Swap by swap: a nanobody against a DUF4351 domain-containing protein

Target, a DUF4351 domain-containing protein from Nostocaceae: MHIVTNWMEEGIEQGRRQGFELGINRGIEREKKLIVHLIKKKLGTIDAELETQIISLNLNVVERLAEATFDFSTVEDLRNWLDNL

Starting binder, a nanobody: QVQLVESGGGLVQAGGSLRLSCAASGSISGIINMGWYRQAPGKQRELVATIWNFGKIFYADSVKGRFTISRDNAKNTVYLQMNSLKPEDTAVYYCRHLKNTDDDAVGYWGQGTQVTVSS

Predicted structure:
């Protein structure tokens, strides 16, 4: 068995793993951007700090926020929800 | 668990300066945002300044140019330098840190420190 002959396979698998992780992260960021867009359609303009907070949270939290947004009437409802995390 | 300890509040005359400190301890890995909020009597709590783990800083328009947020990573401490203070800055100031966990996010709040600006 030749350990040297396997280094190329290890490099390819590491590259494949990194590409899969990048693809997942792009999908997560795209879903968050869609959720932010939908929130803006319901509530109007939200400030940059609020938007930054939403996109920086874990996706699970952003999905819970998306569900909660059905019950929001104002941007203050959004801010209160985020402040009570 | 994250514990936040605020200090530096007090009484100061208009035009004066104060520096607030917020020391964090406990499970501080995963904190993504550190900041200051304030609440004046009869008003809703409002954002004053935040700093993100990737370095971006936000200020409320009312404090831009007068307040500076900074951090000392070695001491796990975030600061708010407040210059050119006005009576309108009178409030209880709260430190807040936001932490991502594996499948959740948690906000931690300090107990608050009173800032009173007299004319």
């Amino acid at each position: 068995m030749h350990i040297v002959t396997n280094w190329m396979e290890e490099g390819i698998e590491q590259g494949r793993r990194q590409g899969f992780e990048l693809g997942i992260n792009r999908g997560i960021e795209r879903e968050k951007k869609l959720i932010v867009h939908l929130i803006k359609k319901k509530l109007g303009t939200i400030d940059a700090e609020l938007e930054t907070q939403i996109i920086s949270l874990n996706l699970n939290v952003v999905e819970r926020l998306a569900e909660a947004t059905f019950d929001f009437s104002t941007v203050e409802d959004l801010r209160n929800w985020l402040d009570n995390l | 668990q994250v514990q936040l300890v605020e200090s530096g509040g007090g009484l100061v005359q208009a035009g004066g300066s104060l520096r607030l400190s917020c020391a964090a301890s406990g499970s501080i890995s995963g904190i993504i945002n550190m900041g200051w909020y304030r609440q004046a009597p009869g008003k809703q709590r409002e954002l004053v300044a935040t700093i993100w783990n990737f370095g971006k800083i936000f200020y409320a328009d009312s404090v831009k140019g007068r307040f500076t947020i900074s951090r000392d990573n070695a001491k796990n401490t975030v600061y708010l330098q407040m210059n050119s203070l006005k009576p309108e800055d009178t409030a209880v100031y709260y430190c807040r840190h936001l932490k991502n966990t594996d499948d959740d996010a948690v906000g931690y709040w300090g107990q608050g420190t009173q800032v009173t600006v007299s004319s």

The site is a mostly helical surface made of the target's Ala48 to Arg64 stretch and its C-terminal end. At the start, the binder's CDR2 residues Trp52 and Phe58 rest on the helix around target Thr52. CDR3 runs past target Gln53, hydrogen-bonds to the loop at Asn58 and reaches the target's last residues, Leu82 to Leu85. Numbering is sequential along each chain and follows no antibody scheme.

All structures and binding effects here are computed predictions, so experiments might show something different.

Round 1. Q: True or false: with N53D, the binder is no longer predicted to bind as well as the starting design. A: False; it is predicted to bind better, and becomes the best design so far. Neither asparagine nor aspartate at this CDR2 position keeps a steady contact with the target, so the contacts do not explain why the added negative charge helps.

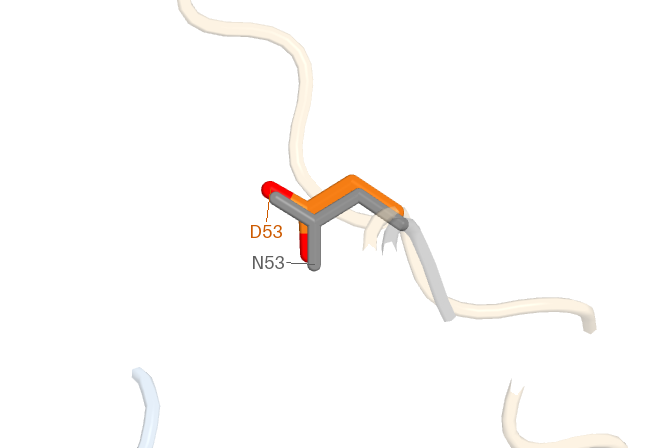
N53D, with no target residue near enough to draw; close-ups show old side chains in gray, new ones in orange and target residues in blue. In every panel, a dashed line is a polar contact in that particular model; the description keeps to bonds found in a majority of the models.

Round 2. Q: True or false: the T50I + N100R variant is predicted to bind less tightly than the best design so far. A: False; predicted binding is roughly equal, and the swaps are not kept. In CDR3, Asn100 hydrogen-bonds to the backbone of target Ser56 and Asn58. The variant sits in a different pose, where Arg100 lies against target Leu59 and forms a salt bridge with Glu63. Binder position 50 trades a glancing touch on target Glu49 for one on Leu34. The new contacts may offset the lost ones, which does not show that arginine fits the original pose.

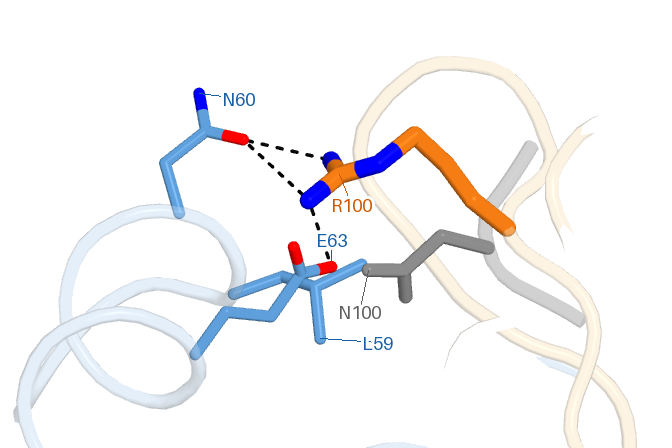
N100R by target Leu59, Asn60 and Glu63, with the old binder overlaid on the new pose.

Round 3. Q: Is predicted binding preserved in the N100P variant? A: No, it is greatly reduced, and the variant cannot be placed reliably on the target. Proline lacks the amide that Asn100 offers to the target's Ser56 to Asn58 backbone. Its ring may also bend CDR3 out of shape.

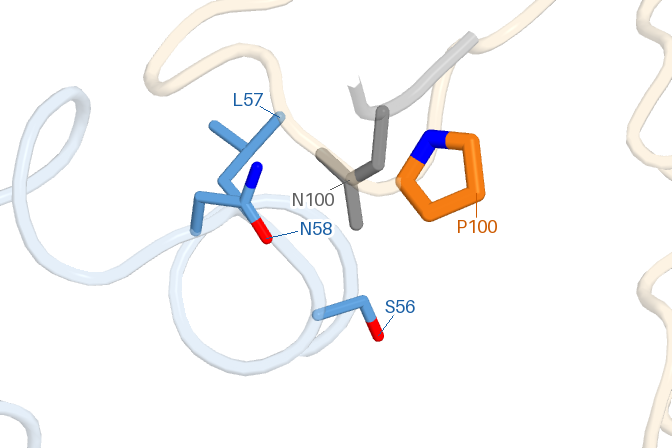
N100P overlaid on the earlier pose, by target Ser56, Leu57 and Asn58.

Round 4. Q: True or false: with R96Y + N100D, the binder is no longer expected to match the best design so far. A: True, it is expected to bind far less well, and no dependable pose emerges. In CDR3, Arg96 hydrogen-bonds to the backbone of target Leu82 and lies against Asp83, a setting that suits a positive charge. Tyrosine lacks that charge, while an aspartate side chain at binder position 100 cannot donate hydrogen bonds to backbone carbonyls. Either swap could be responsible.

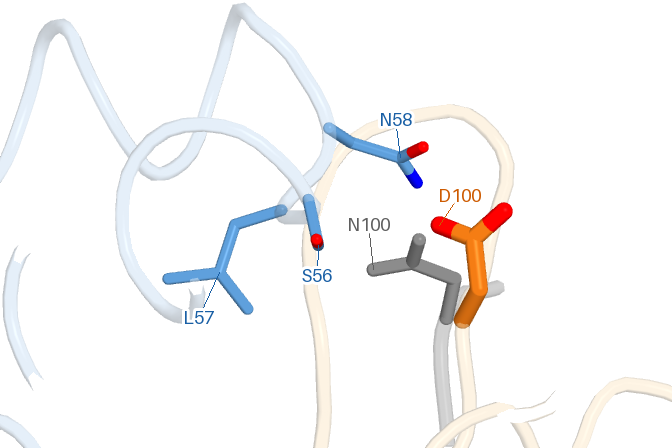
N100D overlaid on the earlier pose, by target Ser56, Leu57 and Asn58.

Round 5. Q: True or false: the L98Q variant is modelled as binding less tightly than the best design so far. A: True, modelled binding is much weaker, with no clear placement. Leu98 in CDR3 nestles against target Gln53 and Leu57. Glutamine is similar in size but polar, and probably makes a poor partner for the target's leucine.

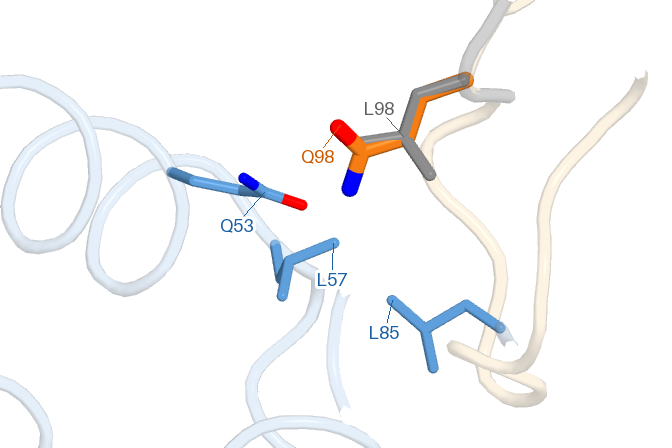
L98Q overlaid on the earlier pose, by target Gln53, Leu57 and Leu85.

Round 6. Q: Does predicted binding hold up with R96M? A: No, it falls sharply, and the pose is uncertain. This time binder Arg96 changes alone. Methionine is also long and flexible, so the loss suggests that target Leu82 and Asp83 call for arginine's hydrogen-bonding, charged tip.

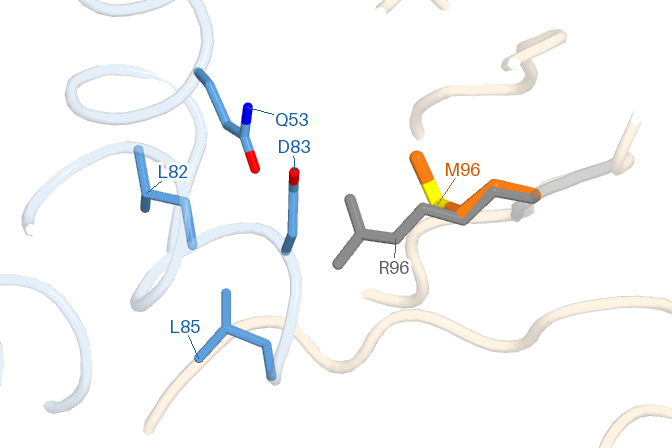
R96M overlaid on the earlier pose, by target Gln53, Leu82, Asp83 and Leu85.

Round 7. Q: True or false: with R96Q + D103S, computed binding falls short of the best design so far. A: True, it falls far short, without a trustworthy pose. Glutamine can donate hydrogen bonds, but it is neutral and may be too short to reach target Leu82. Binder Asp103 bonds to target Asn60 through its own backbone, which serine could do too. Suspicion therefore leans toward R96Q, though neither swap is tested alone.

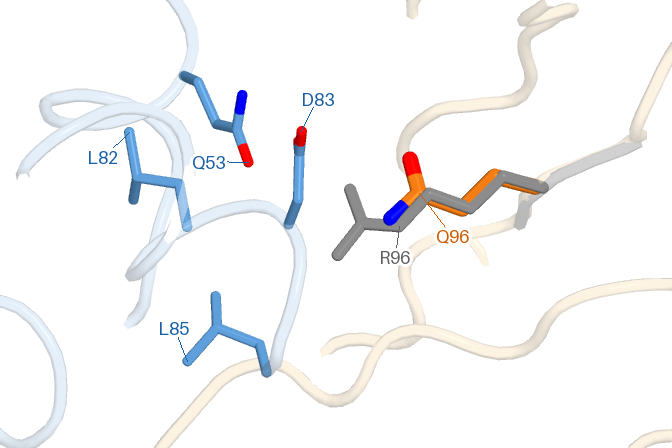
R96Q overlaid on the earlier pose, by target Gln53, Leu82, Asp83 and Leu85.

Round 8. Q: True or false: the N33L + W52F variant is predicted to bind less tightly than the best design so far. A: False; it is predicted to bind far more tightly, and both swaps carry forward with N53D. In CDR1, Asn33 has no lasting target contact, whereas Leu33 leans on target Gln53. In CDR2, Phe52 covers target Thr52, Gln53 and Ser56, as tryptophan does. Elsewhere, binder Ile32 now meets target Leu57, binder Phe54 meets target Thr52, and binder Arg96 gains a hydrogen bond to the backbone of target Asp83. The smaller ring may let the surfaces settle closer, but this round cannot divide the credit.

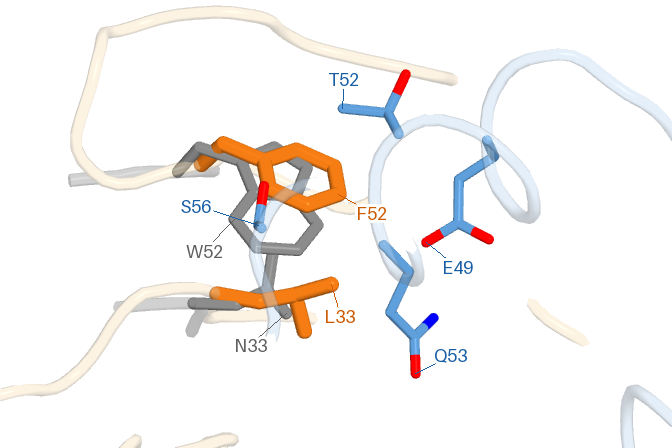
N33L + W52F by target Glu49, Thr52, Gln53 and Ser56.

Round 9. Q: Is predicted binding preserved in the L33N + F58Y variant? A: Preserved and improved, making this the best design so far. Binder Tyr58 keeps phenylalanine's packing against target Ala48, Glu49 and Thr52 and adds a hydrogen bond to Thr52, a plausible source of the gain. Binder Thr50 shifts from hydrogen-bonding with target Glu49 to resting against it. The binder's restored Asn33 only grazes target Gln53, so leucine appears dispensable there.

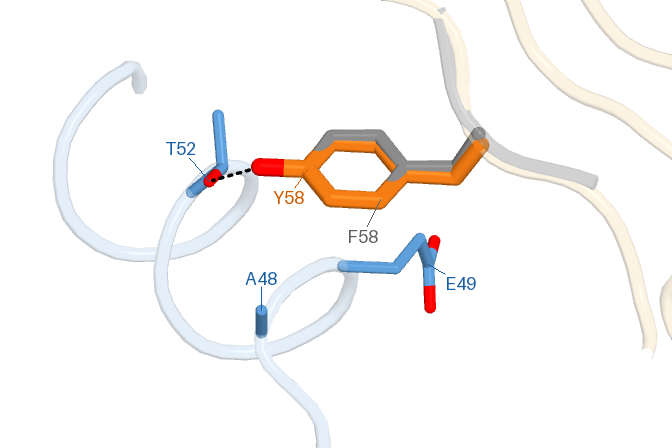
F58Y by target Ala48, Glu49 and Thr52.

Round 10. Q: True or false: with L98F, the binder is no longer expected to bind as well as the best design so far. A: True, expected binding is far weaker, and no convincing pose is found. Binder Leu98 now fits against target Gln53 and Leu85. Phenylalanine is hydrophobic too, but its ring may be too bulky. Together with L98Q, this suggests that both shape and nonpolar character matter.

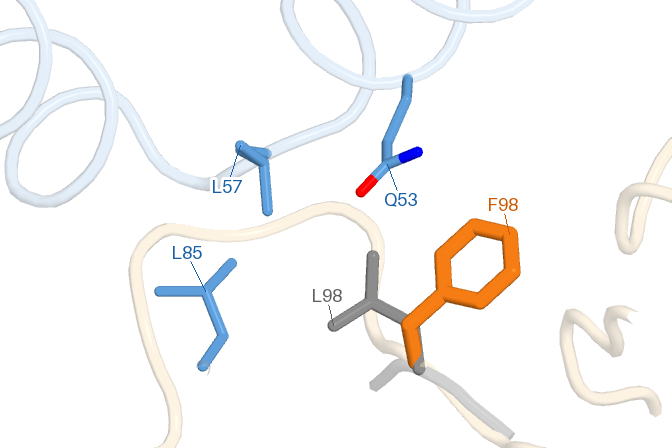
L98F overlaid on the earlier pose, by target Gln53, Leu57 and Leu85.

Round 11. Q: True or false: the I32L + F54W variant has weaker modelled binding than the best design so far. A: True, much weaker, and its placement is unclear. Binder Ile32 sits against target Ser56 and Leu57, and binder Phe54 against target Thr52. Leucine branches differently and tryptophan is larger, so either might spoil a close fit.

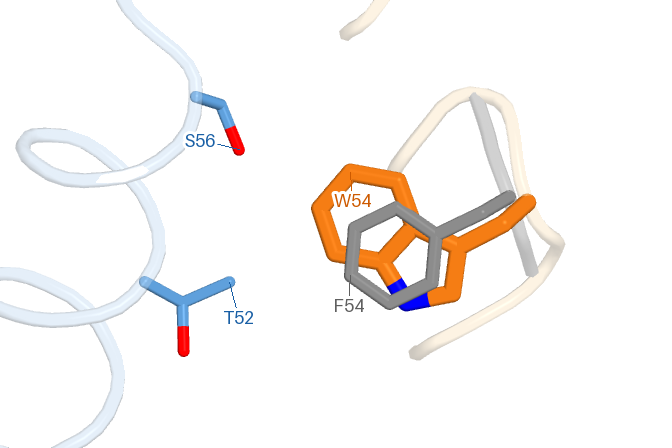
F54W overlaid on the earlier pose, by target Thr52 and Ser56.

Round 12. Q: Is computed binding maintained with F52L + Y58F? A: No, it drops steeply, leaving no reliable pose. The binder loses the ring that lies on target Thr52 and Gln53, along with the hydroxyl that can bond to Thr52. Earlier designs dock with Phe58, so F52L is the likelier main cause.

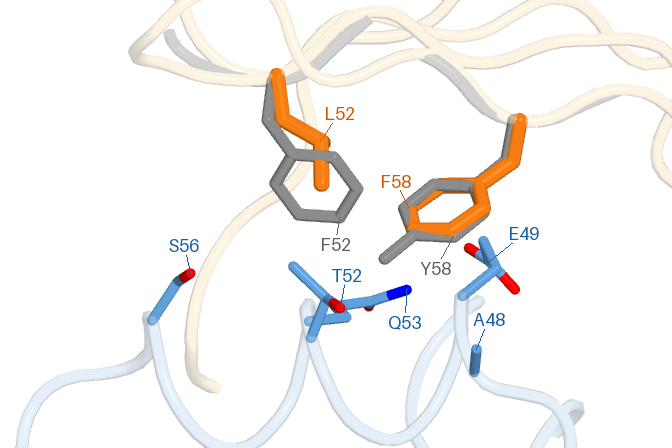
F52L + Y58F overlaid on the earlier pose, by target Ala48, Glu49, Thr52, Gln53 and Ser56.

Round 13. Q: True or false: with F54N + K99R, the binder is no longer predicted to bind as well as the best design so far. A: False; it is predicted to bind about as well, though the swaps are not kept. Binder Asn54 gives up phenylalanine's contact with target Thr52, while binder Phe52 picks up target Glu49. Neither lysine nor arginine at binder position 99 steadily touches the target. The Phe54 contact thus seems optional.

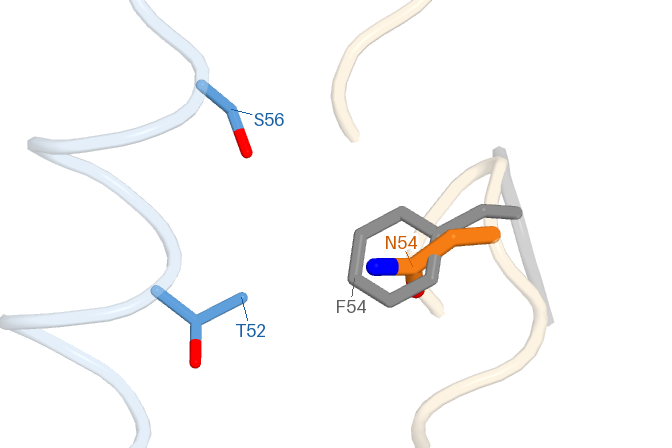
F54N by target Thr52 and Ser56.

Round 14. Q: True or false: the M34E + F52L variant is expected to bind less tightly than the best design so far. A: True, far less tightly. Binder Leu52 touches target Glu49 and Thr52 but misses Gln53. The binder also loses Thr50's packing on target Glu49, and both Phe54's contact and Tyr58's hydrogen bond with target Thr52, although its Tyr37 now meets target Asp83. The missing ring may loosen the whole CDR2 patch. Binder position 34 makes no steady target contact either way, but it usually faces a nanobody's core, where a charge could do separate harm.

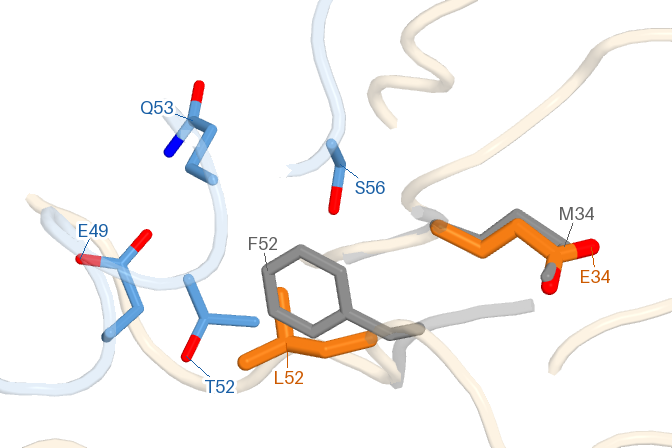
M34E + F52L, shown with target Glu49, Thr52, Gln53 and Ser56.

Round 15. Q: Is predicted binding preserved in the N100Q + A105M variant? A: No, it is much reduced, with no settled pose. Glutamine keeps the amide of binder Asn100 but may overshoot the backbone of target Ser56 and Asn58. Methionine may crowd target Val61, where the binder's small Ala105 rests. The effects cannot be separated.

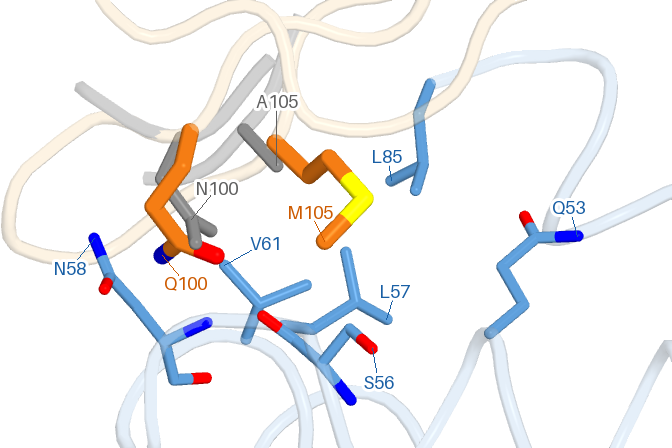
N100Q + A105M overlaid on the earlier pose, by target Gln53, Ser56, Leu57, Asn58, Val61 and Leu85.

Round 16. Q: True or false: with Y58V, modelled binding no longer matches the best design so far. A: True, it is far weaker. Valine reaches only target Glu49, giving up Ala48 and Thr52, hydrogen bond included. Binder Thr50 also slips off target Glu49. A short, branched side chain apparently cannot span this helix face as a ring does.

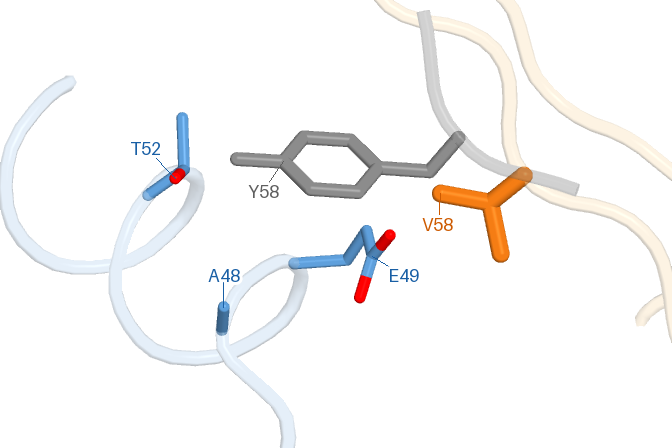
Y58V by target Ala48, Glu49 and Thr52.

Round 17. Q: True or false: the F52L + F54N variant is predicted to bind less tightly than the best design so far. A: True, by a wide margin, and it cannot be placed with confidence. Both swaps remove rings that rest on target Thr52. F54N is tolerated alongside K99R, whereas every variant with F52L fares badly, which points to the loss of binder Phe52 without isolating it.

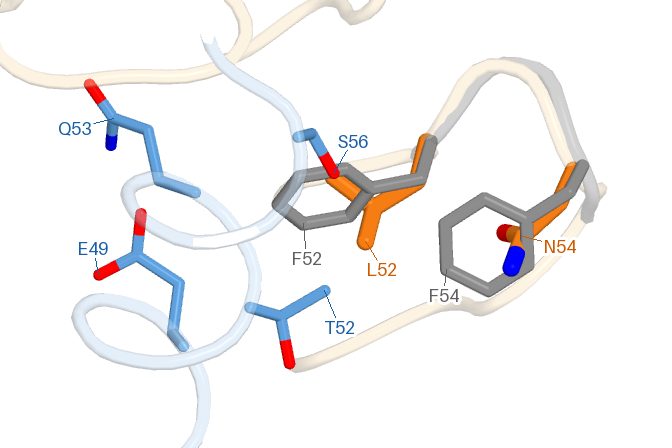
F52L + F54N overlaid on the earlier pose, by target Glu49, Thr52, Gln53 and Ser56.

The best design overall comes from round 9 and differs from the start by W52F + N53D + F58Y. It is predicted to bind far better than the starting design, with a confidently modelled interface.

Its sequence: QVQLVESGGGLVQAGGSLRLSCAASGSISGIINMGWYRQAPGKQRELVATIFDFGKIYYADSVKGRFTISRDNAKNTVYLQMNSLKPEDTAVYYCRHLKNTDDDAVGYWGQGTQVTVSS

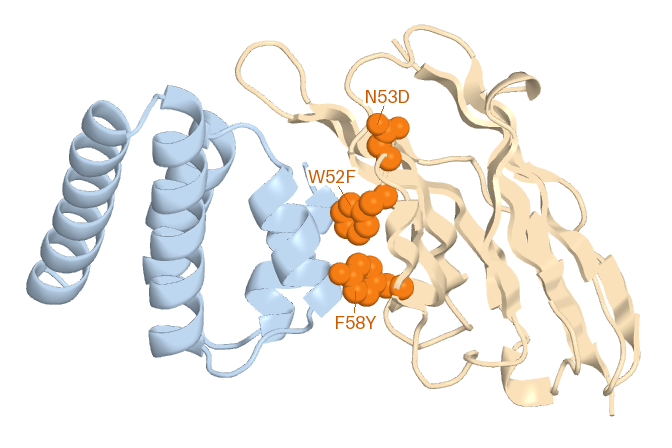
The final complex, with the target in pale blue, the binder in pale orange and side chains that differ from the start as orange spheres.

What does this target want from a binder? On the helix from target Ala48 to Gln53, the predictions favor aromatic rings: phenylalanine at binder position 52, and tyrosine at 58, which adds a hydrogen bond to target Thr52. They also favor aspartate at binder position 53, for reasons the contacts leave open. In CDR3 they favor Arg96 to bond with the backbone of target Leu82 and Asp83, a medium-sized nonpolar Leu98 against target Gln53 and Leu85, and the short amide of Asn100 for the backbone of target Ser56 and Asn58. Binder Asp104's salt bridge with target Arg64 is present at both start and finish, but goes untested.

The predictions argue against neutral replacements for binder Arg96, polar or bulkier residues at 98, proline at 100, and aliphatic side chains at 52 or 58. Aspartate or glutamine at 100, I32L, F54W, A105M and M34E also warrant caution, though each appears only in a pair. Binder positions 33 and 99 seem more forgiving, as does a smaller residue at 54.